Side-chain replacements in a minibinder against a bacterial dihydroneopterin aldolase/epimerase domain

The surface covered by the binder is made of loops and short helical stretches of a bacterial dihydroneopterin aldolase/epimerase domain-containing protein. Exposed isoleucine, leucine and proline side chains lie alongside a histidine and a tyrosine, with acidic residues nearby. The binder, a 79-residue minibinder, meets this surface with two helices. All structures and binding outcomes described here are computed predictions, with no affinity measurements behind them.

Target sequence: MRILIEDLTFETILGILPHERTTPQRIRIDCAINYVYSDEQFINYADVASEIVRIMNDARFELIETALNVLASALKERFPLIDGLDLSIRKPDILPYCTVGVQQNFSF

Starting binder sequence: QSSSSEDEARMLRYLLQIAQYMLNIYRALMSAGNLSSSERKRHERLLRRYERDLEELLRRYRRMQRAEARRRRGRSSSQ

The two are predicted to dock like this:
């Protein structure tokens, strides 16, 4: 089974640059979750989205790569049914002519 | 956790990254492209933001350089 969380958009502290350390910026997260579904066990996608937002806001990450690894570990720990994650974090506002970001796949 | 050398290298990387972003924005502004008024203002706003970052990082870099110079003189004096 595959859960899709697309265009999860919010402002948070992310990045290494001086203004990034003090000024929240808009980010976009896409998350795809592979898991084993059963009538007795399932993953609440709203809880996954909320956990992503909480971690991003609490950690105030410098590197996107660090954020991706921490998110993957934390989501697997809280939602043990997860078999795999596709995660991407984008910063749409750092260049005026393109959106930049990092994506990684995780298998458990 | 970082050594003084690692901190300096990281600072220089940040300075280069800011400079690259500013250069790319400047090239877009100077091109005879079809930038709308709002697109031009967005480019200019980002350029000003990066100019402020550059000024802040240059201040930090100068402080690092002065502190390193003091450490070199201090080590010589303490021997």
């Amino acid at each position: 089974m595959r859960i899709l969380i697309e265009d999860l958009t919010f402002e948070t502290i992310l990045g290494i640059l001086p203004h990034e350390r003090t000024t929240p910026q808009r980010i976009r997260i896409d998350c795809a979750i592979n898991y084993v579904y059963s009538d007795e066990q399932f993953i609440n996608y709203a809880d996954v989205a909320s956990e992503i937002v909480r971690i991003m806001n609490d950690a105030r990450f410098e590197l996107i790569e660090t954020a991706l690894n921490v998110l993957a570990s934390a989501l697997k720990e809280r939602f043990p049914l997860i078999d795999g994650l596709d995660l991407s974090i984008r910063k749409p506002d750092i260049l005026p002519y393109c959106t930049v970001g990092v994506q990684q796949n995780f298998s458990f | 956790q970082s050594s003084s050398s690692e901190d300096e290298a990281r600072m220089l990387r940040y300075l280069l990254q800011i400079a690259q972003y500013m250069l790319n924005i400047y090239r877009a502004l100077m091109s005879a492209g079809n930038l709308s008024s709002s697109e031009r203002k967005r480019h200019e706003r980002l350029l000003r933001r990066y100019e402020r970052d550059l000024e802040e990082l240059l201040r930090r870099y100068r402080r690092m350089q002065r502190a390193e110079a003091r450490r070199r003189r201090g080590r010589s004096s303490s021997q």

At the outset, the binder's first helix touches target Ile16 and Leu17 and the loop from Leu95 to Tyr97. Its second helix crosses target Pro18 and His19 and reaches Asp93, Ile94 and Pro96. Each design is compared with the parent sequence, meaning the best one so far, and replacements always refer to the binder.

The first design, R49A/D53R, is predicted to weaken binding greatly. In the parent, binder Arg49 rests against target His19, while Asp53 touches Pro18 and hydrogen bonds to both the backbone and side chain of His19. A long, positive arginine is unlikely to reproduce the bonds of a short carboxylate. The variant has no reliable placement on the target, so its contacts cannot be read.

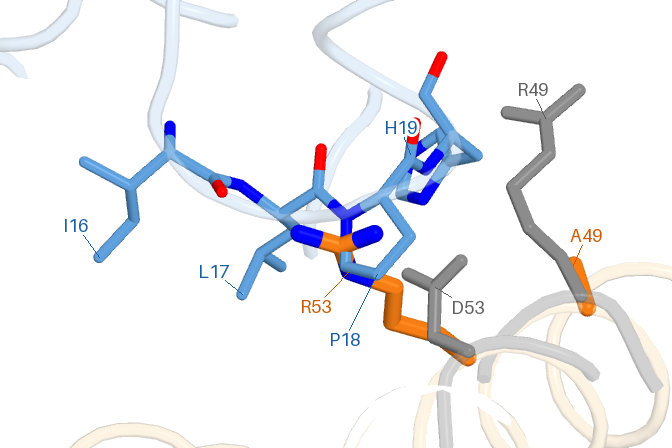
D53R and R49A are laid onto the parent's pose near target Pro18 and His19, with old side chains gray, new ones orange and target residues blue. These views use one predicted model apiece and draw its polar contacts as dashes; a bond that most other predictions lack is treated as absent in the text.

With R49I/R73V, predicted affinity increases substantially. Binder Ile49 keeps the contact with target His19, and position 73 stays clear of the target. A compact hydrocarbon may cover the histidine ring better than a flexible, charged arginine, although the two replacements are not separated. The gain comes despite the loss of a salt bridge between binder Arg42 and target Asp93. This design becomes the parent sequence.

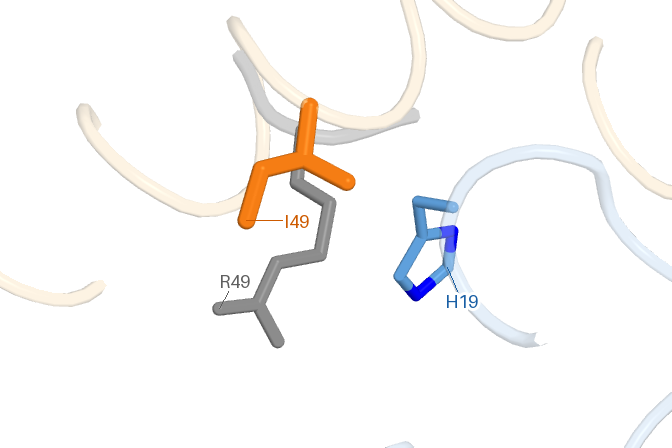
R49I is shown beside target His19.

Y50W/D53F is expected to hurt badly. Binder Tyr50 lies across target Leu17 and His19, close to the hydrogen bonds made by Asp53. Phenylalanine cannot form those bonds, and the enlarged side chains may crowd one another. No dependable complex emerges, and the parent is retained.

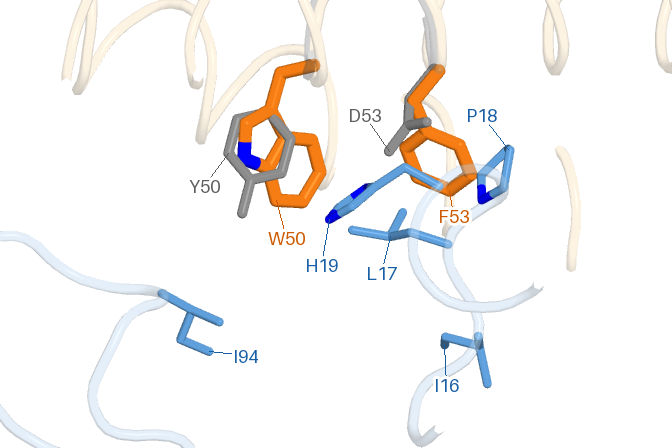
D53F and Y50W are laid onto the parent's pose near target Leu17, Pro18, His19 and Ile94.

The combination I25R/I49E/E56V/L57I scores far below the parent. Binder residue 25 moves from target Pro96 to Tyr97, and binder Tyr26 loses its hydrogen bond to the backbone of target Ile94. Glu49 still meets target His19, and Val56 and Ile57 still meet Pro18. A loosened hold on the Ile94 loop could account for the decline, as could the return of a charge to position 49.

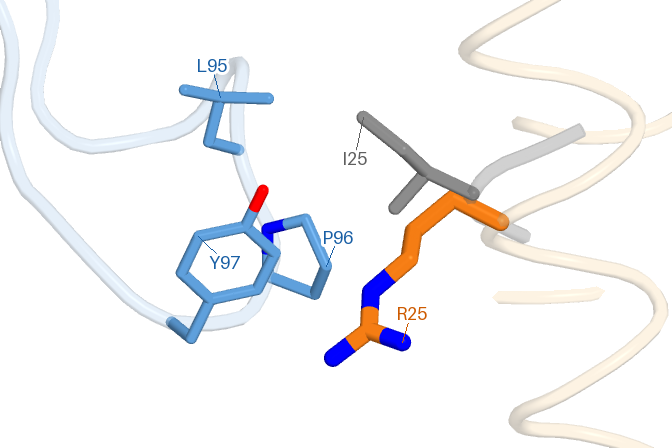
I25R is shown with target Leu95, Pro96 and Tyr97.

Predicted affinity decreases sharply for Y26R/L29I/Y50H/L57R, which cannot be positioned with any certainty. In the parent, binder Tyr26 and Leu29 together cover target Pro96, with Leu29 extending to Tyr97, while Tyr50 and Leu57 cover the stretch from Leu17 to His19. Placing arginines against prolines and shrinking the ring at position 50 plausibly disturbs both patches at once.

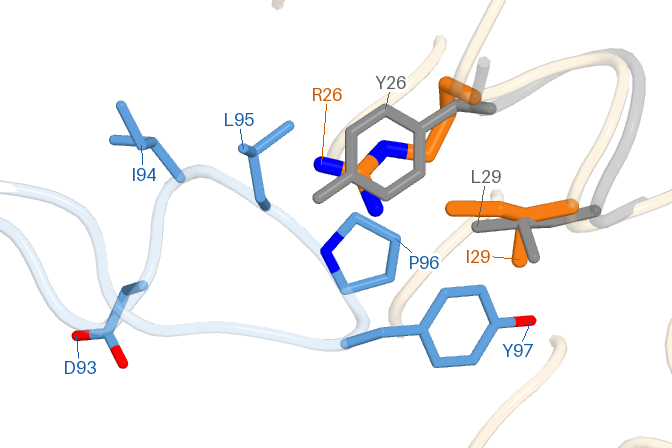
Y26R and L29I are laid onto the parent's pose along the target loop from Asp93 to Tyr97.

L15Q/I18V/I49L/D53F is predicted to bind much more weakly, again without a trustworthy arrangement of the two chains. Binder Leu15 and Ile18 normally touch target Ile16 and Leu17, and the replacements make one polar and the other shorter. The change from Ile49 to leucine is chemically mild, whereas Phe53 once more removes the carboxylate that bonds to target His19.

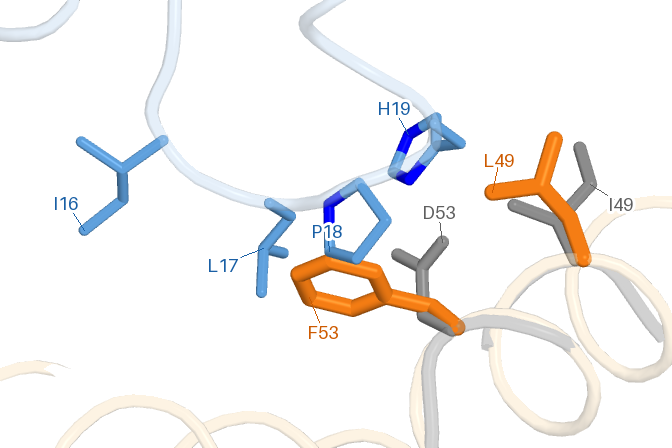
D53F and I49L are laid onto the parent's pose beside target residues Ile16 to His19.

For Y26E/L29I/D53M/L57A, the prediction is a large decrease in affinity. Glutamate removes the binder's aromatic ring from target Pro96, alanine offers Pro18 little surface, and methionine is a poor substitute for Asp53 as a hydrogen-bond acceptor at His19. With no credible complex to inspect, any of these could be responsible.

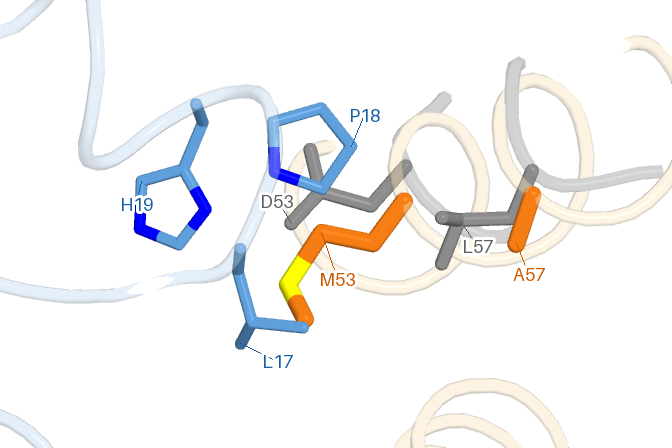
D53M and L57A are laid onto the parent's pose near target Leu17, Pro18 and His19.

Y14D/E56H is expected to hurt binding. Binder His56 touches target Pro18 as the glutamate did, but Asp14 gives up the tyrosine's contact with target Ile16. Position 14 is the likelier cause, since a short acid covers little nonpolar surface and would sit near target Glu65.

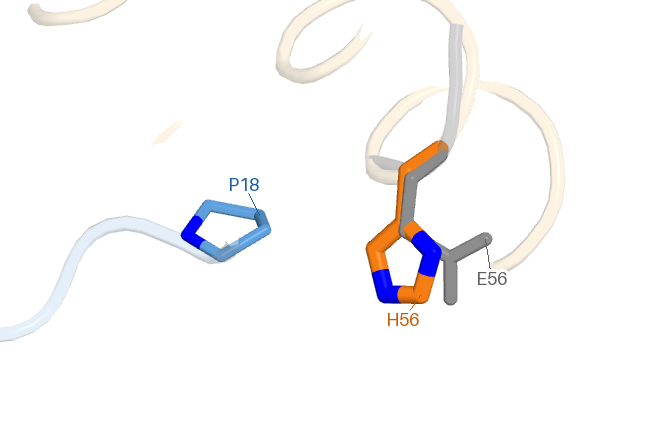
E56H is shown against target Pro18.

The design Y14M/D53Q/R60Y scores well below the parent and yields no reliable binding mode. It alters the binder's contact with target Ile16 at position 14, its glancing contact with Pro18 at position 60, and its bonds to His19 at position 53. Glutamine can form hydrogen bonds, but it is longer than aspartate and uncharged, which suggests that polarity alone may be insufficient there.

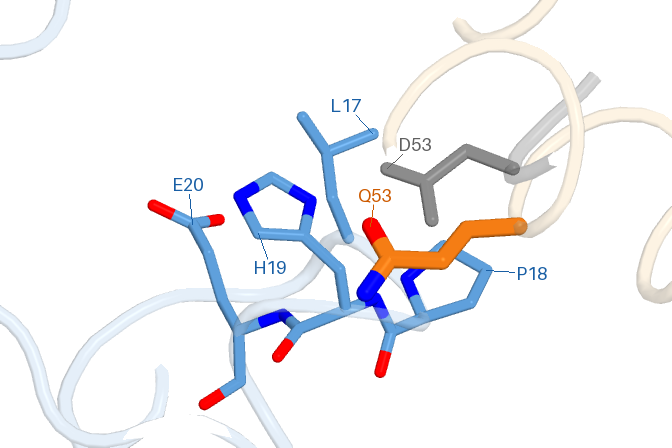
D53Q is laid onto the parent's pose beside target residues Leu17 to Glu20.

Under I18T/I49F, predicted affinity decreases. Binder Thr18 still touches target Leu17, and Phe49 keeps the contact with His19 while also reaching Thr23. The contacts do not explain the decline, though they show that touching more of the target does not ensure a better design.

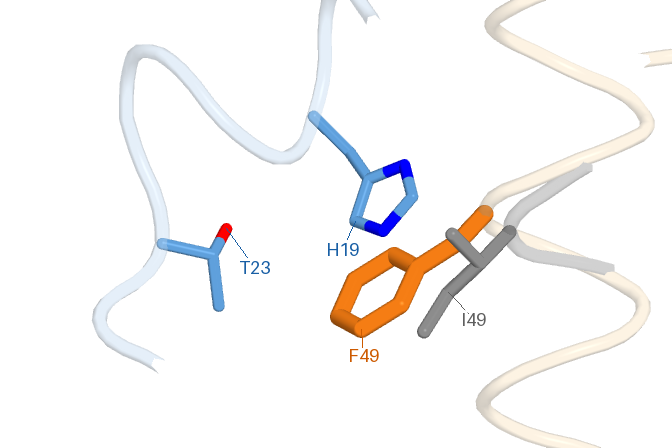
I49F is shown with target His19 and Thr23.

L15A/A19V/L46K is predicted to strengthen binding. Binder Ala15 still meets target Ile16, and Val19, like the alanine before it, only grazes Leu17. Lys46 turns a marginal contact with target Asp93 into a hydrogen bond to its backbone. Elsewhere, binder Met11 gains target Leu63, His43 gains Pro96, and Ile25 shifts from Pro96 to Leu95. The new bond may help, and the smaller residue 15 may let the first helix settle differently. All three replacements pass into the parent sequence.

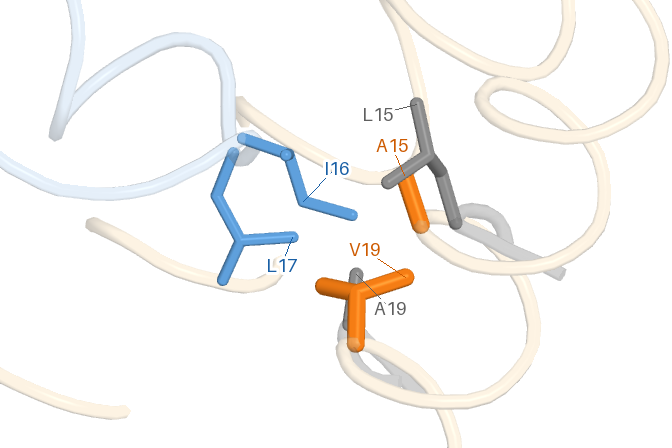
L15A and A19V are shown facing target Ile16 and Leu17.

Y26V/L29M/L57I is predicted to weaken binding markedly. Valine at binder position 26 cannot make the tyrosine's hydrogen bond to the Ile94 backbone and only brushes target Pro96. Met29 keeps target Tyr97 but also leaves Pro96, while Ile57 remains on Pro18. Binder Tyr50 picks up a bond to the Ile94 backbone, apparently too little to make up for uncovering the proline.

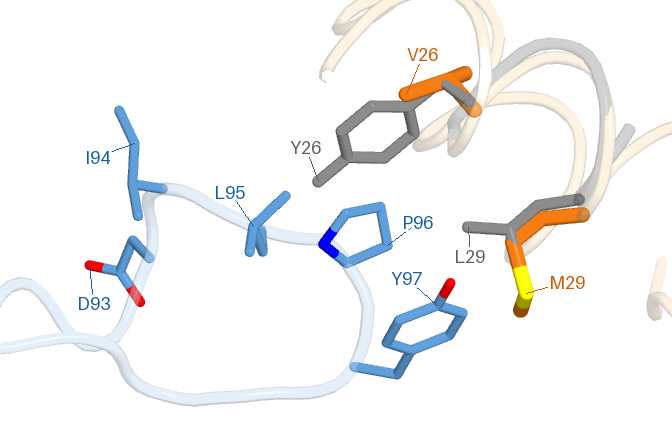
Y26V and L29M are shown along the target loop from Asp93 to Tyr97.

Y14F/A15L/E56F scores far lower than the parent, and the binder shifts on the target. Phe14 leaves target Ile16 for Val100, Leu15 stays on Ile16, and Phe56 spans Ile16 and Pro18. New contacts form with target Leu17 and Tyr97, but binder Ile18 loses Leu17, Ile25 loses Leu95, and Tyr26 loses its bond to Ile94. Added bulk around target Ile16 may displace the helices, although an earlier parent accommodated Leu15.

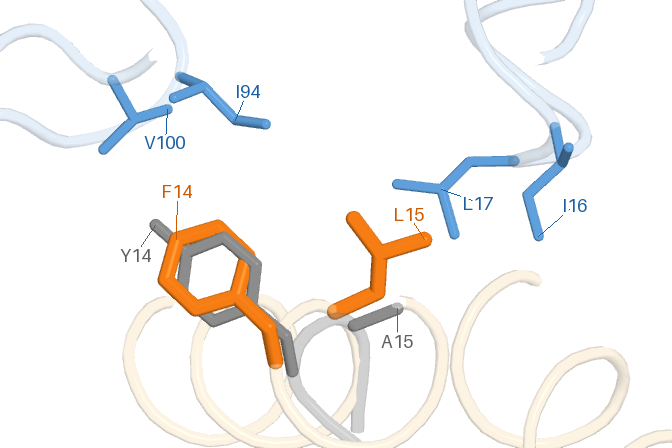
A15L and Y14F are shown near target Ile16, Leu17, Ile94 and Val100, with the old binder laid onto the new pose.

M11K/Y21F/M64A leaves predicted affinity essentially unchanged. Binder Lys11 keeps the methionine's contact with target Ile16 and trades Leu63 for a salt bridge with Glu62, while binder Tyr14 takes up Leu63. Positions 21 and 64 have no lasting contact before or after. An exposed salt bridge competes with water and may add little, and the parent stays as it is.

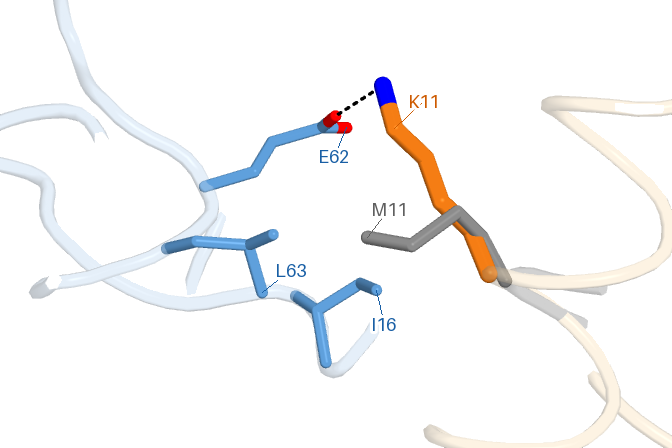
M11K is shown with target Ile16, Glu62 and Leu63.

Y14R/M64A scores about level with the parent. Binder Arg14 lies against target Ile16, as the tyrosine did, and adds a salt bridge with Glu65, while position 64 remains out of contact. Arginine thus appears an adequate substitute, with a hydrocarbon stem for the isoleucine and a charged tip for the acid, but this design is not carried forward.

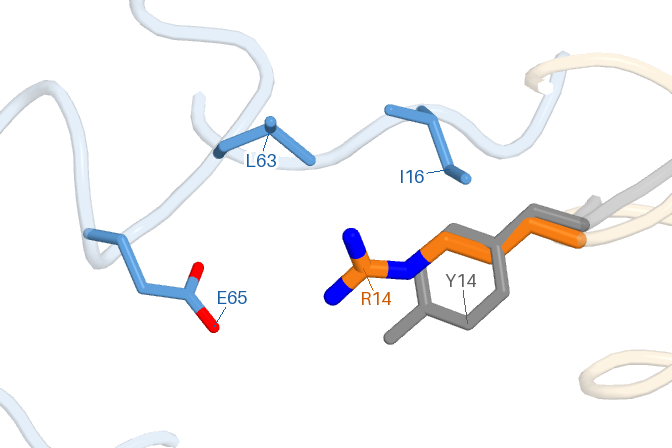
Y14R is shown with target Ile16, Leu63 and Glu65.

Y14R/I18E/I25E/S31A is predicted to bind more tightly. Binder Arg14 touches target Ile16 and Leu63 and pairs with Glu65. Glu25 preserves the contact with target Leu95 and adds a hydrogen bond to Tyr97. Binder Glu18 keeps Leu17 but loses Ile16 and approaches the like charge of target Glu20, and position 31 stays off the interface. Because Y14R brought no gain in the preceding design, the benefit probably involves the other replacements, perhaps the bond from Glu25. This becomes the parent sequence.

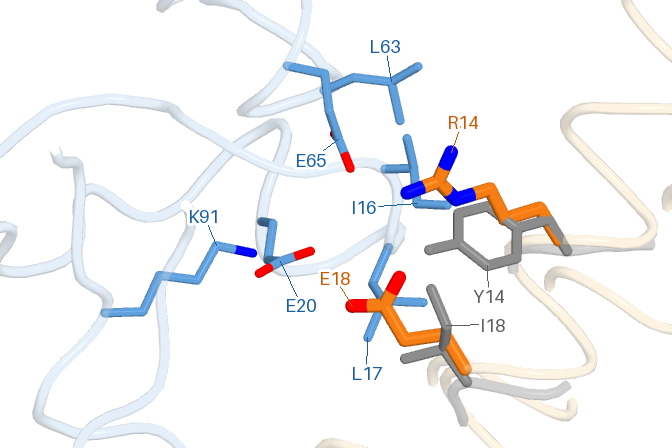
I18E and Y14R are shown among target Ile16, Leu17, Glu20, Leu63, Glu65 and Lys91.

R14Q/L57A is expected to hurt considerably. Binder Gln14 retains target Ile16 but loses Leu63 and the salt bridge with Glu65, and Ala57 scarcely reaches the Pro18 that leucine covered. Both helices give up contact, so the cost cannot be assigned to either replacement alone.

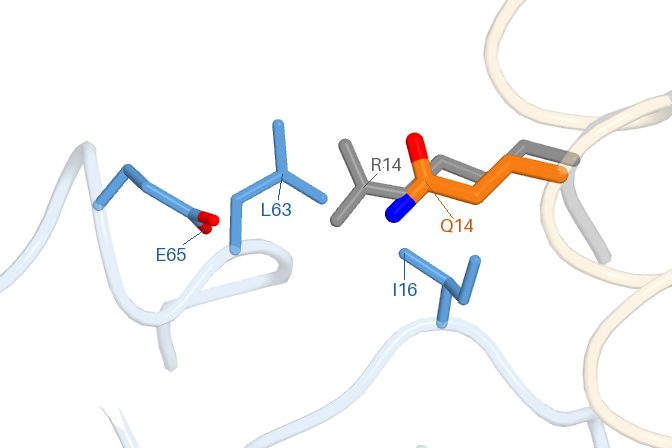
R14Q is shown with target Ile16, Leu63 and Glu65.

With A15V/M22K/R60K, predicted affinity decreases steeply. Binder Met22 spans target Ile94 and Leu95, whereas Lys22 keeps only Ile94, and binder Glu25 loses both Leu95 and its bond to Tyr97. Val15 still touches target Ile16, and Lys60 drops a faint contact with Pro18. Binder Val19 gains Leu17 and Glu18 moves away from target Glu20, yet neither compensates. A charge placed against the nonpolar loop is a plausible cause.

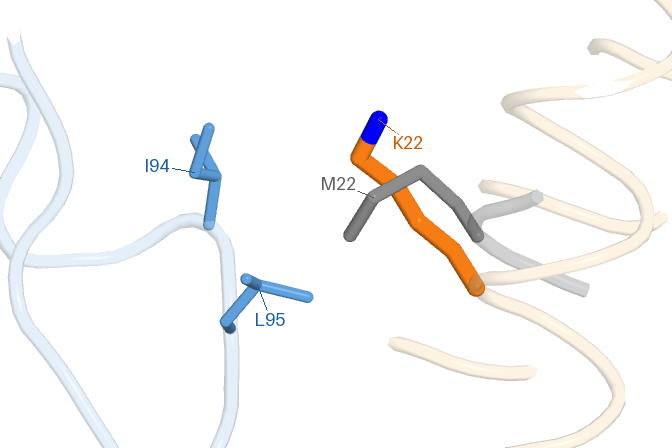
M22K is shown against target Ile94 and Leu95.

The best design overall carries Y14R/L15A/I18E/A19V/I25E/S31A/L46K/R49I/R73V. It is predicted to bind much more tightly than the starting sequence, with a confidently modelled interface.

Final binder sequence: QSSSSEDEARMLRRALQEVQYMLNEYRALMAAGNLSSSERKRHERKLRIYERDLEELLRRYRRMQRAEARRRVGRSSSQ

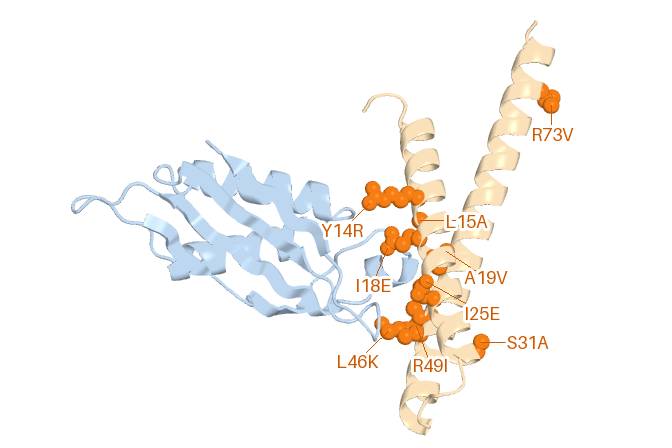
The final complex is shown with the target pale blue, the binder pale orange and the side chains that differ from the start as orange spheres.

The predictions favor a binder that holds both the target's Ile16 to His19 stretch and its Asp93 to Tyr97 loop, although the role of each position is inferred from combined replacements. At target His19, they favor the short, hydrogen-bonding carboxylate of binder Asp53, since every design that replaces it loses a reliable placement. Around it they favor aromatic Tyr50, compact nonpolar Ile49, and Leu57 with Glu56 over target Pro18. On the Asp93 to Tyr97 loop, they favor nonpolar cover from binder Met22, Tyr26 and Leu29, supported by His43, together with hydrogen bonds from Tyr26 and Lys46 to the target backbone and from Glu25 to Tyr97.

Near target Ile16, the favored binder residues are a small alanine at position 15 and long side chains at 11 and 14, where either tyrosine or arginine serves at 14. Added salt bridges to target Glu62 or Glu65 bring no clear predicted gain in themselves. The predictions disfavor replacing Asp53, shrinking or charging the side chains at 26 and 57, putting lysine at 22 or a short acid at 14, and crowding target Ile16 with extra bulk.